User: The target is 5-carboxymethyl-2-hydroxymuconate isomerase from Agarivorans: MPHCIVEYSKDLPTTFDIEQVLLSLFEVLKDSAEFEEASIKLRAIAYPDLLSGLDEHSFVHVRLHILSGRSTAQKRALTEAMVEHLSPQLNMVKSLSAEVVDIQRESYSKRVI

The starting design is an 85-residue minibinder: MEEERERRFREIKRGFLEALRELWREAEENGEDYSDLAWVRFIAFARIIRREFPGDEEYRRRFRREFVEIRRTMVRLYEEFAASR

A model of the two together, with the target as the first chain:
Amino acid sequence: MPHCIVEYSKDLPTTFDIEQVLLSLFEVLKDSAEFEEASIKLRAIAYPDLLSGLDEHSFVHVRLHILSGRSTAQKRALTEAMVEHLSPQLNMVKSLSAEVVDIQRESYSKRVI
Amino acid sequence: MEEERERRFREIKRGFLEALRELWREAEENGEDYSDLAWVRFIAFARIIRREFPGDEEYRRRFRREFVEIRRTMVRLYEEFAASR
């Protein structure tokens, strides 16, 4: 049931491939062996209006939402793996970041048919 | 060669077991959560497998199955050890 959201700056060069980014993240999440493969949900959104401290405003930010209960060390290991795996394909992006956001278990509900 | 790829995989697997044995001693000495340390090390080995077997889904699936089994076994043994003290 992990929800992985990629936010990125619009107008990246044609060498940027959002579909490949999502596939790479899917591989990292599969290899963690912590999630049912069918439950992994990935998606992306491009932002057209940007302001950044960089002269070039390019970014990719990954937000991984998973149920709470993992340690800080575990969450850091996941974000480091994501950034490392993505880095070779994102040399056209100035800022690449990833974070884990805990989903509160008591307020989470789902239905699958 | 298939034999060389299989030998490389077995070497990485042996290294993972050794790393988990070292983490056992560290967890015992420092009072750390062994299950947590073992999982973090598992993620590091996933990165190694992706690098060493790029695009090879058979070895990637073997990694996910076989290293998880090792990790779960070691964690179970550690928890039994800790409970017996």
């Amino acid at each position: 049931m992990p929800h992985c959201i990629v936010e990125y700056s619009k107008d990246l060069p044609t060498t940027f491939d959002i579909e490949q980014v999502l596939l790479s993240l899917f591989e990292v999440l599969k290899d963690s062996a912590e999630f049912e493969e069918a439950s992994i949900k990935l998606r992306a959104i491009a932002y057209p209006d940007l302001l950044s401290g960089l002269d070039e405003h390019s970014f990719v930010h990954v937000r991984l939402h998973i149920l709470s209960g993992r340690s800080t060390a575990q969450k850091r290991a996941l974000t480091e793996a994501m950034v490392e795996h993505l880095s070779p394909q994102l040399n056209m992006v100035k800022s690449l970041s990833a974070e884990v956001v805990d989903i509160q278990r008591e307020s989470y509900s789902k239905r699958v048919i | 060669m298939e034999e060389e790829r299989e030998r490389r995989f077995r070497e990485i697997k042996r290294g993972f077991l050794e790393a988990l044995r070292e983490l056992w001693r560290e967890a015992e000495e420092n009072g750390e959560d062994y299950s947590d340390l073992a999982w973090v090390r598992f993620i590091a080995f996933a990165r190694i497998i992706r690098r060493e077997f790029p695009g090879d889904e058979e070895y990637r699936r073997r990694f996910r199955r076989e290293f998880v089994e090792i990790r779960r076994t070691m964690v179970r043994l550690y928890e039994e050890f800790a409970a017996s003290r």

Where does it sit?

Advisor: Its second helix lies against target Ala73, Ala77 and Leu78 and the stretch from Ser32 to Glu34. Arginines on its second and third helices pair with target Glu27, Asp31 and Glu84. All structures and outcomes here are computed from models of the interface, not measured.

User: What does alanine in place of Arg47, on the binder's second helix, do?

Advisor: It ranks higher and becomes the running best. Arginine lies against target Ala81 and forms a salt bridge with Glu84, whereas alanine only grazes Glu84. The lost contacts don't explain the gain.

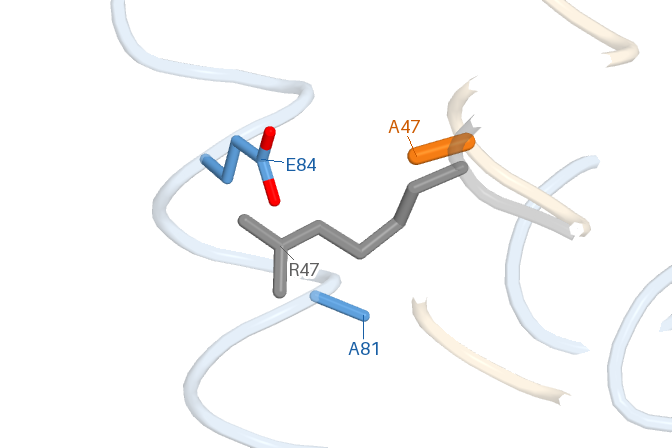
Alanine in place of Arg47 near target Ala81 and Glu84, with the old side chain gray, the new one orange and target residues blue. These views use one predicted model apiece and draw its polar contacts as dashes; only those that persist from model to model count as bonds in the text.

User: And histidine in place of Trp39, with tryptophan in place of Arg64 on the third helix?

Advisor: This step is predicted to be very damaging. Trp39 covers target Glu34, Gln74, Ala77 and Leu78, and Arg64 pairs with target Asp31. The variant cannot be placed reliably, perhaps because it gives up both nonpolar surface and a complementary charge.

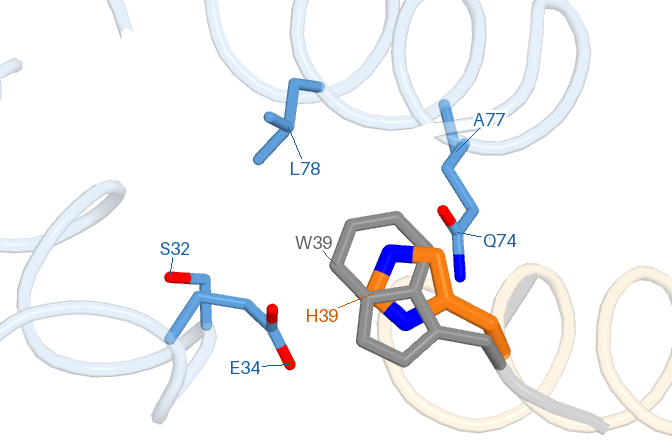
Histidine in place of Trp39, overlaid on the earlier pose near target Glu34 and Leu78.

User: What about leucine in place of Arg60 and histidine in place of Arg64?

Advisor: The pair ranks far lower. Both third-helix arginines bridge to target Asp31, and Arg60 also reaches Glu27. No convincing arrangement emerges without them, suggesting that this acidic patch needs positive partners.

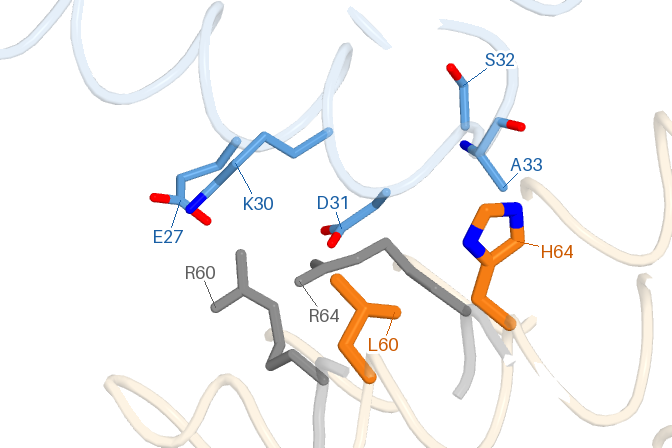
Leucine in place of Arg60 and histidine in place of Arg64, overlaid on the earlier pose near target Glu27 and Asp31.

User: Methionine in place of both Ile43 and Ala46?

Advisor: The modelled interaction gets stronger, and both changes carry forward. Met43 keeps target Ser32 and Ala77 and adds Leu78, while Met46 rests on target Asp31, which alanine hardly reaches. Longer, flexible side chains may fill the space better. Nearby, binder Trp39 shifts its hydrogen bond from target Glu34 to the Ser32 backbone.

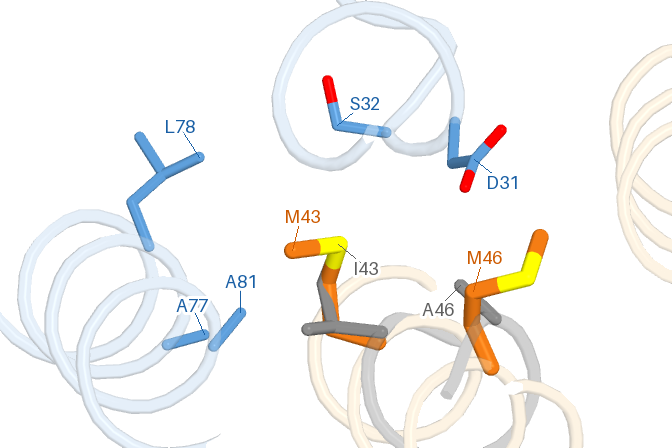
Methionine in place of Ile43 and Ala46, with target Asp31, Ser32, Ala77 and Leu78.

User: How about lysine in place of Arg50 and methionine in place of Arg51?

Advisor: That is computed to be highly unfavorable. These second-helix arginines pair with target Asp31 and Glu84 respectively, and the variant's placement is uncertain. Lysine keeps the charge with less reach, while methionine removes it; either could matter.

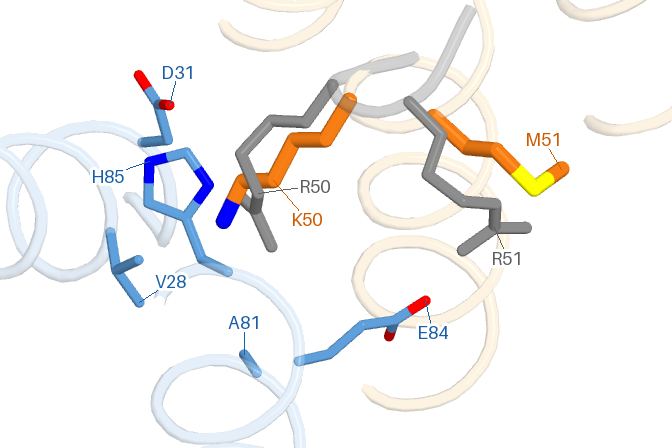
Lysine in place of Arg50 and methionine in place of Arg51, overlaid on the earlier pose near target Asp31, Glu84 and His85.

User: Aspartate in place of Phe42, leucine in place of Arg64 and threonine in place of Arg71?

Advisor: Together they rank far lower, with no dependable pose. In the running best, Phe42 meets target Ser32, Arg64 bonds to the target's Lys30 backbone, and Arg71 pairs with target Glu34. Adding an acid while removing two positive charges probably suits this acidic stretch poorly.

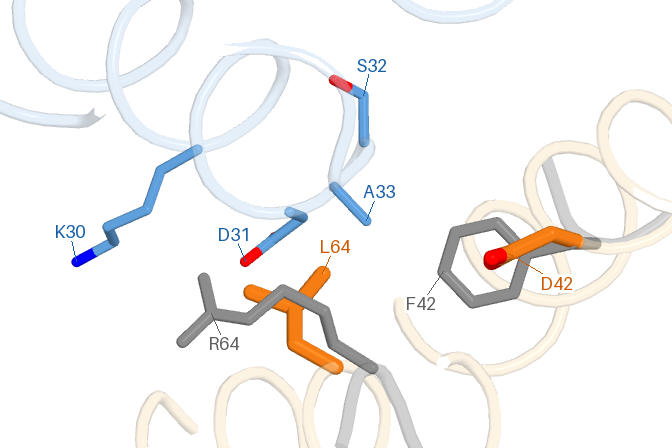
Aspartate in place of Phe42 and leucine in place of Arg64, overlaid on the earlier pose near target Lys30 to Ala33.

User: What about just lysine in place of Arg71?

Advisor: The modelled interaction gets weaker. From the third helix, arginine reaches both target Glu34 and the Ala33 backbone, while lysine holds no lasting contact. Charge alone seems insufficient without arginine's longer, forked hydrogen-bonding group.

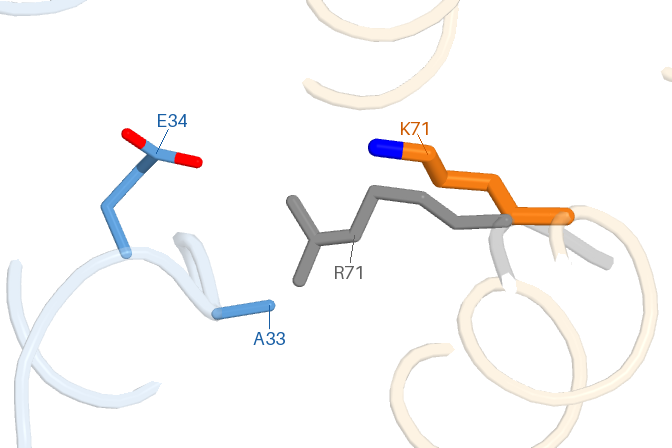
Lysine in place of Arg71, with target Ala33 and Glu34.

User: Phenylalanine in place of Trp39, leucine in place of Met46 and histidine in place of Arg64?

Advisor: This combination is predicted to be severely damaging. It alters the ring over target Leu78 and two side chains against target Asp31. With no trustworthy pose, the cause can't be assigned to any one change.

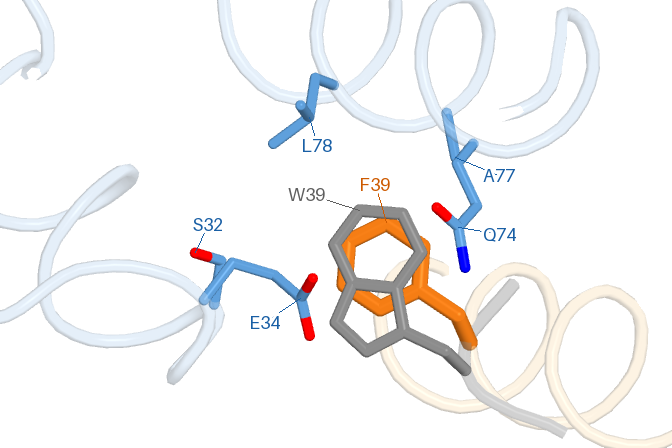
Phenylalanine in place of Trp39, with target Ser32, Glu34 and Leu78.

User: Glutamate in place of Asp36 and histidine in place of Phe42, both on the second helix?

Advisor: The step is computed to be favorable and gives the new running best. Position 36 switches its hydrogen bond from target Gln74 to Ser71. Where phenylalanine leans on target Ser32, histidine bonds to the Asp31 backbone. Extra reach and a polar ring may suit these polar partners, although binder Arg71 loses its links to target Ala33 and Glu34 in this model.

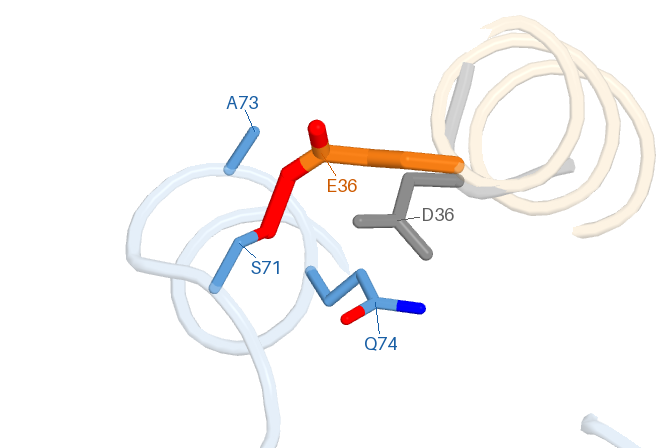
Glutamate in place of Asp36, with target Ser71, Ala73 and Gln74.

User: Phenylalanine in place of Trp39 with glycine in place of Val68?

Advisor: This ranks higher, and both are kept. Phenylalanine loses tryptophan's hydrogen bond but nestles among target Ser32, Glu34, Gln74, Ala77 and Leu78, so that bond appears dispensable. Position 68, on the third helix, only brushes target Ala33 either way. Neither change can be credited alone.

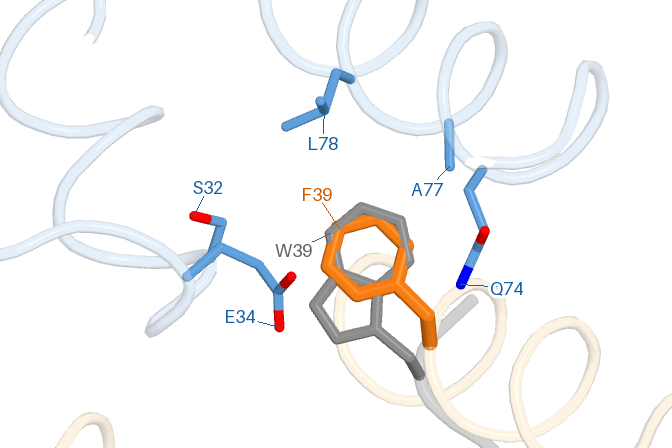
Phenylalanine in place of Trp39, with target Ser32, Glu34, Gln74, Ala77 and Leu78.

User: Methionine in place of Glu36 and serine in place of Arg51?

Advisor: The modelled interaction gets much weaker. Methionine still touches target Ala73 but loses Gln74 and the hydrogen bond to Ser71, and serine drops the salt bridge to target Glu84. Losing polar anchors at both ends may loosen the helix.

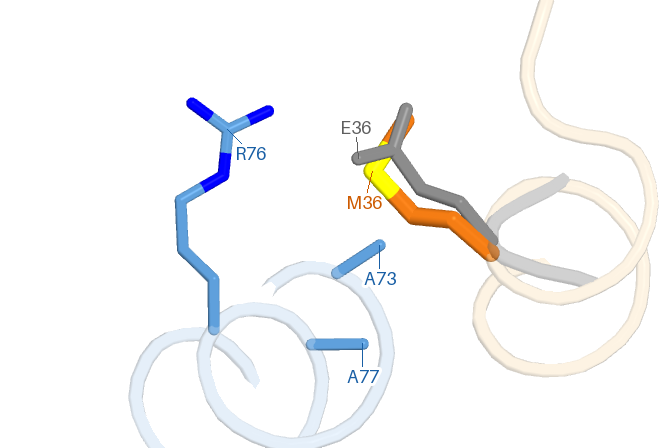
Methionine in place of Glu36, with the old binder overlaid on the new pose near target Ala73, Arg76 and Ala77.

User: Phenylalanine in place of Val40, valine in place of Ala47 and glutamate in place of Arg71?

Advisor: These rank far lower and leave the pose unresolved. Val40 sits against target Ala73, where a ring might crowd, and Ala47 scarcely meets the target. Arg71, paired with target Glu34 again in the running best, becomes an acid that could repel it.

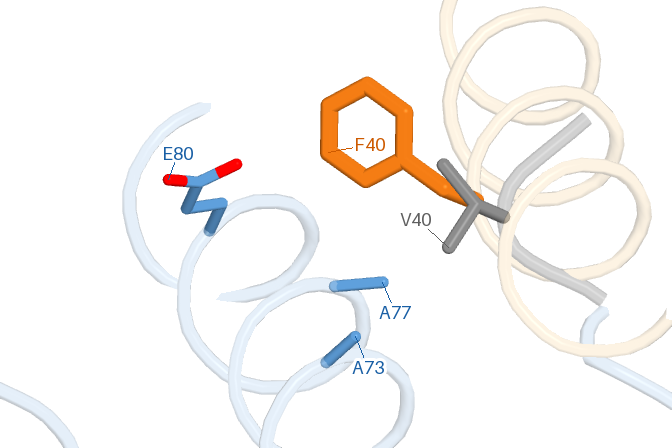
Phenylalanine in place of Val40, with target Ala73, Ala77 and Glu80.

User: Alanine in place of Val40 and leucine in place of Arg72?

Advisor: That is computed to be strongly unfavorable. Alanine gives up target Ala73 and only skims Ala77, while leucine cannot make the third-helix arginine's hydrogen bond to the target's Ala33 backbone. Either loss could be responsible.

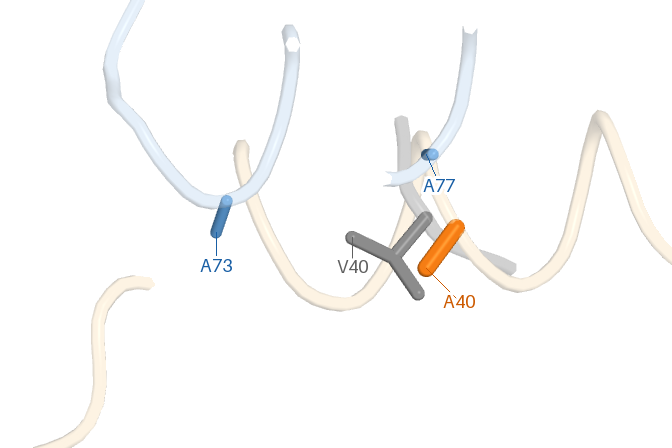
Alanine in place of Val40, with target Ala73 and Ala77.

User: Alanine in place of Met46 and isoleucine in place of Glu52?

Advisor: The pair is predicted to be tolerated, ranking about level, so the running best stays. Position 46 largely withdraws from target Asp31, and position 52 has no stable target contact either way. This hints that Met43 matters more in the earlier methionine pair.

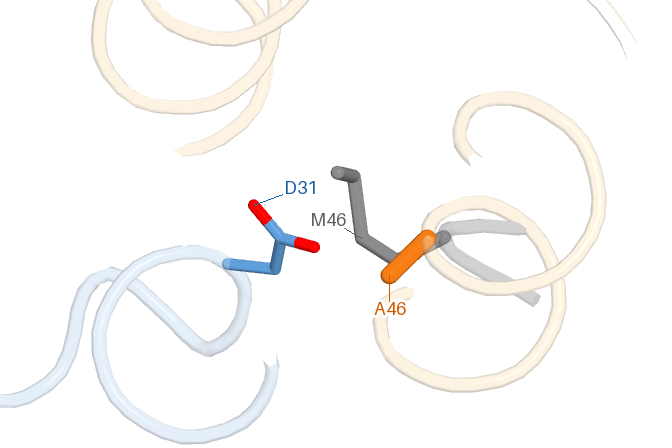
Alanine in place of Met46, with target Asp31.

User: Tryptophan in place of Phe39 and leucine in place of Met46?

Advisor: The design ranks far lower, with no reliable placement. Phe39 occupies the patch around target Leu78, and Met46 lies on target Asp31. Earlier designs accommodate tryptophan, and both steps containing Leu46 fare badly, so branched leucine is a suspect, though never tested alone.

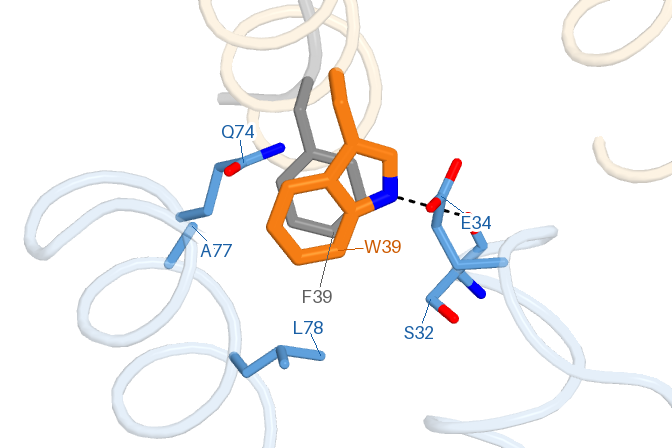
Tryptophan in place of Phe39, with target Glu34, Gln74 and Leu78.

User: On the first helix, leucine in place of Ile12 and alanine in place of both Gly15 and Glu22?

Advisor: This is predicted to be advantageous, and all three carry forward. None has a steady target contact before or after, so the interface offers no explanation. Leucine and alanine favor helices and may steady the binder's fold.

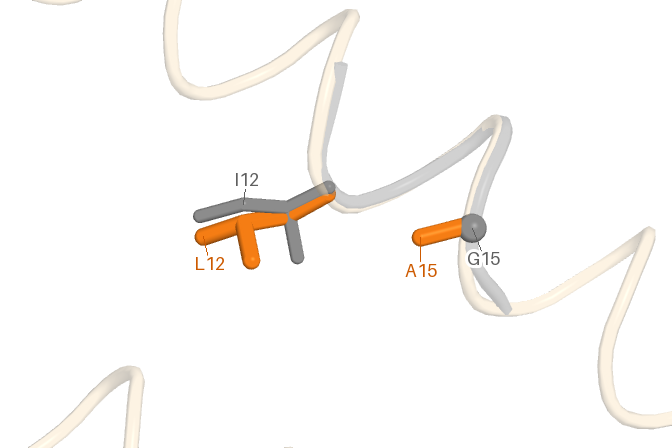
Leucine in place of Ile12 and alanine in place of Gly15, with no target residue close enough to draw.

User: Isoleucine in place of Glu52, tyrosine in place of Arg71 and lysine in place of Arg72?

Advisor: The modelled interaction gets far weaker. Tyrosine hydrogen-bonds to target Glu34 but loses arginine's salt bridge there and its bond to the Ser32 backbone. Lysine loses the bond to the target's Ala33 backbone, and position 52 stays out of contact. A poorer grip on this loop is the likely cause.

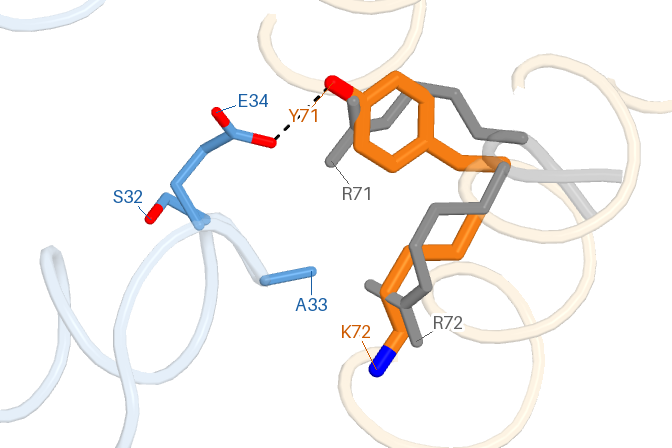
Tyrosine in place of Arg71 and lysine in place of Arg72, with target Ser32, Ala33 and Glu34.

User: Asparagine in place of Glu36?

Advisor: It ranks lower. Asparagine keeps the hydrogen bond to target Ser71 and contact with Ala73, but no longer lies against Gln74. Glutamate's length or charge seems to add something beyond that bond.

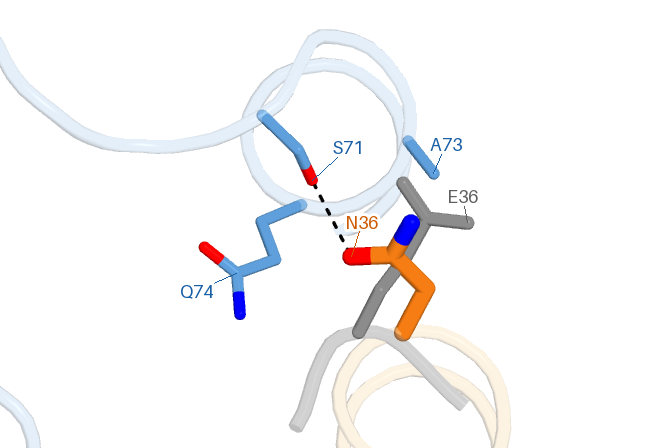
Asparagine in place of Glu36, with target Ser71, Ala73 and Gln74.

User: Which design is best overall?

Advisor: The one carrying Leu12, Ala15, Ala22, Glu36, Phe39, His42, Met43, Met46, Ala47 and Gly68. It ranks far higher than the start, with a confidently predicted interface: MEEERERRFRELKRAFLEALRALWREAEENGEDYSELAFVRHMAFMAIIRREFPGDEEYRRRFRREFGEIRRTMVRLYEEFAASR

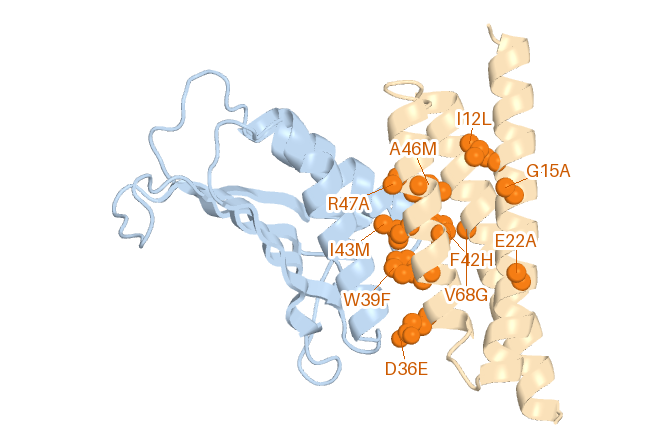
The final complex, with the target pale blue, the binder pale orange and side chains that differ from the start as orange spheres.

User: So what does this target want from a binder?

Advisor: The predictions favor a nonpolar center on the second helix: Phe39 among target Gln74, Ala77 and Leu78, Val40 on target Ala73, and Met43 against target Ser32 and Ala77. Beside it they favor hydrogen bonds, from Glu36 to target Ser71 and from His42 to the target's Asp31 backbone. Position 47 does better as alanine than arginine, and position 46 accepts methionine or alanine.

Around that center they favor arginines: 50, 60 and 64 at the acidic patch of target Glu27 and Asp31, 51 at target Glu84, and 71 and 72 along target Ser32 to Glu34. Helix-forming residues away from the site may help too.

They disfavor lysine at 71 and asparagine at 36. Less certainly, because the changes come in groups, they argue against replacing the other arginines in that rim, adding acids opposite the target's acids, resizing Val40 or putting leucine at 46.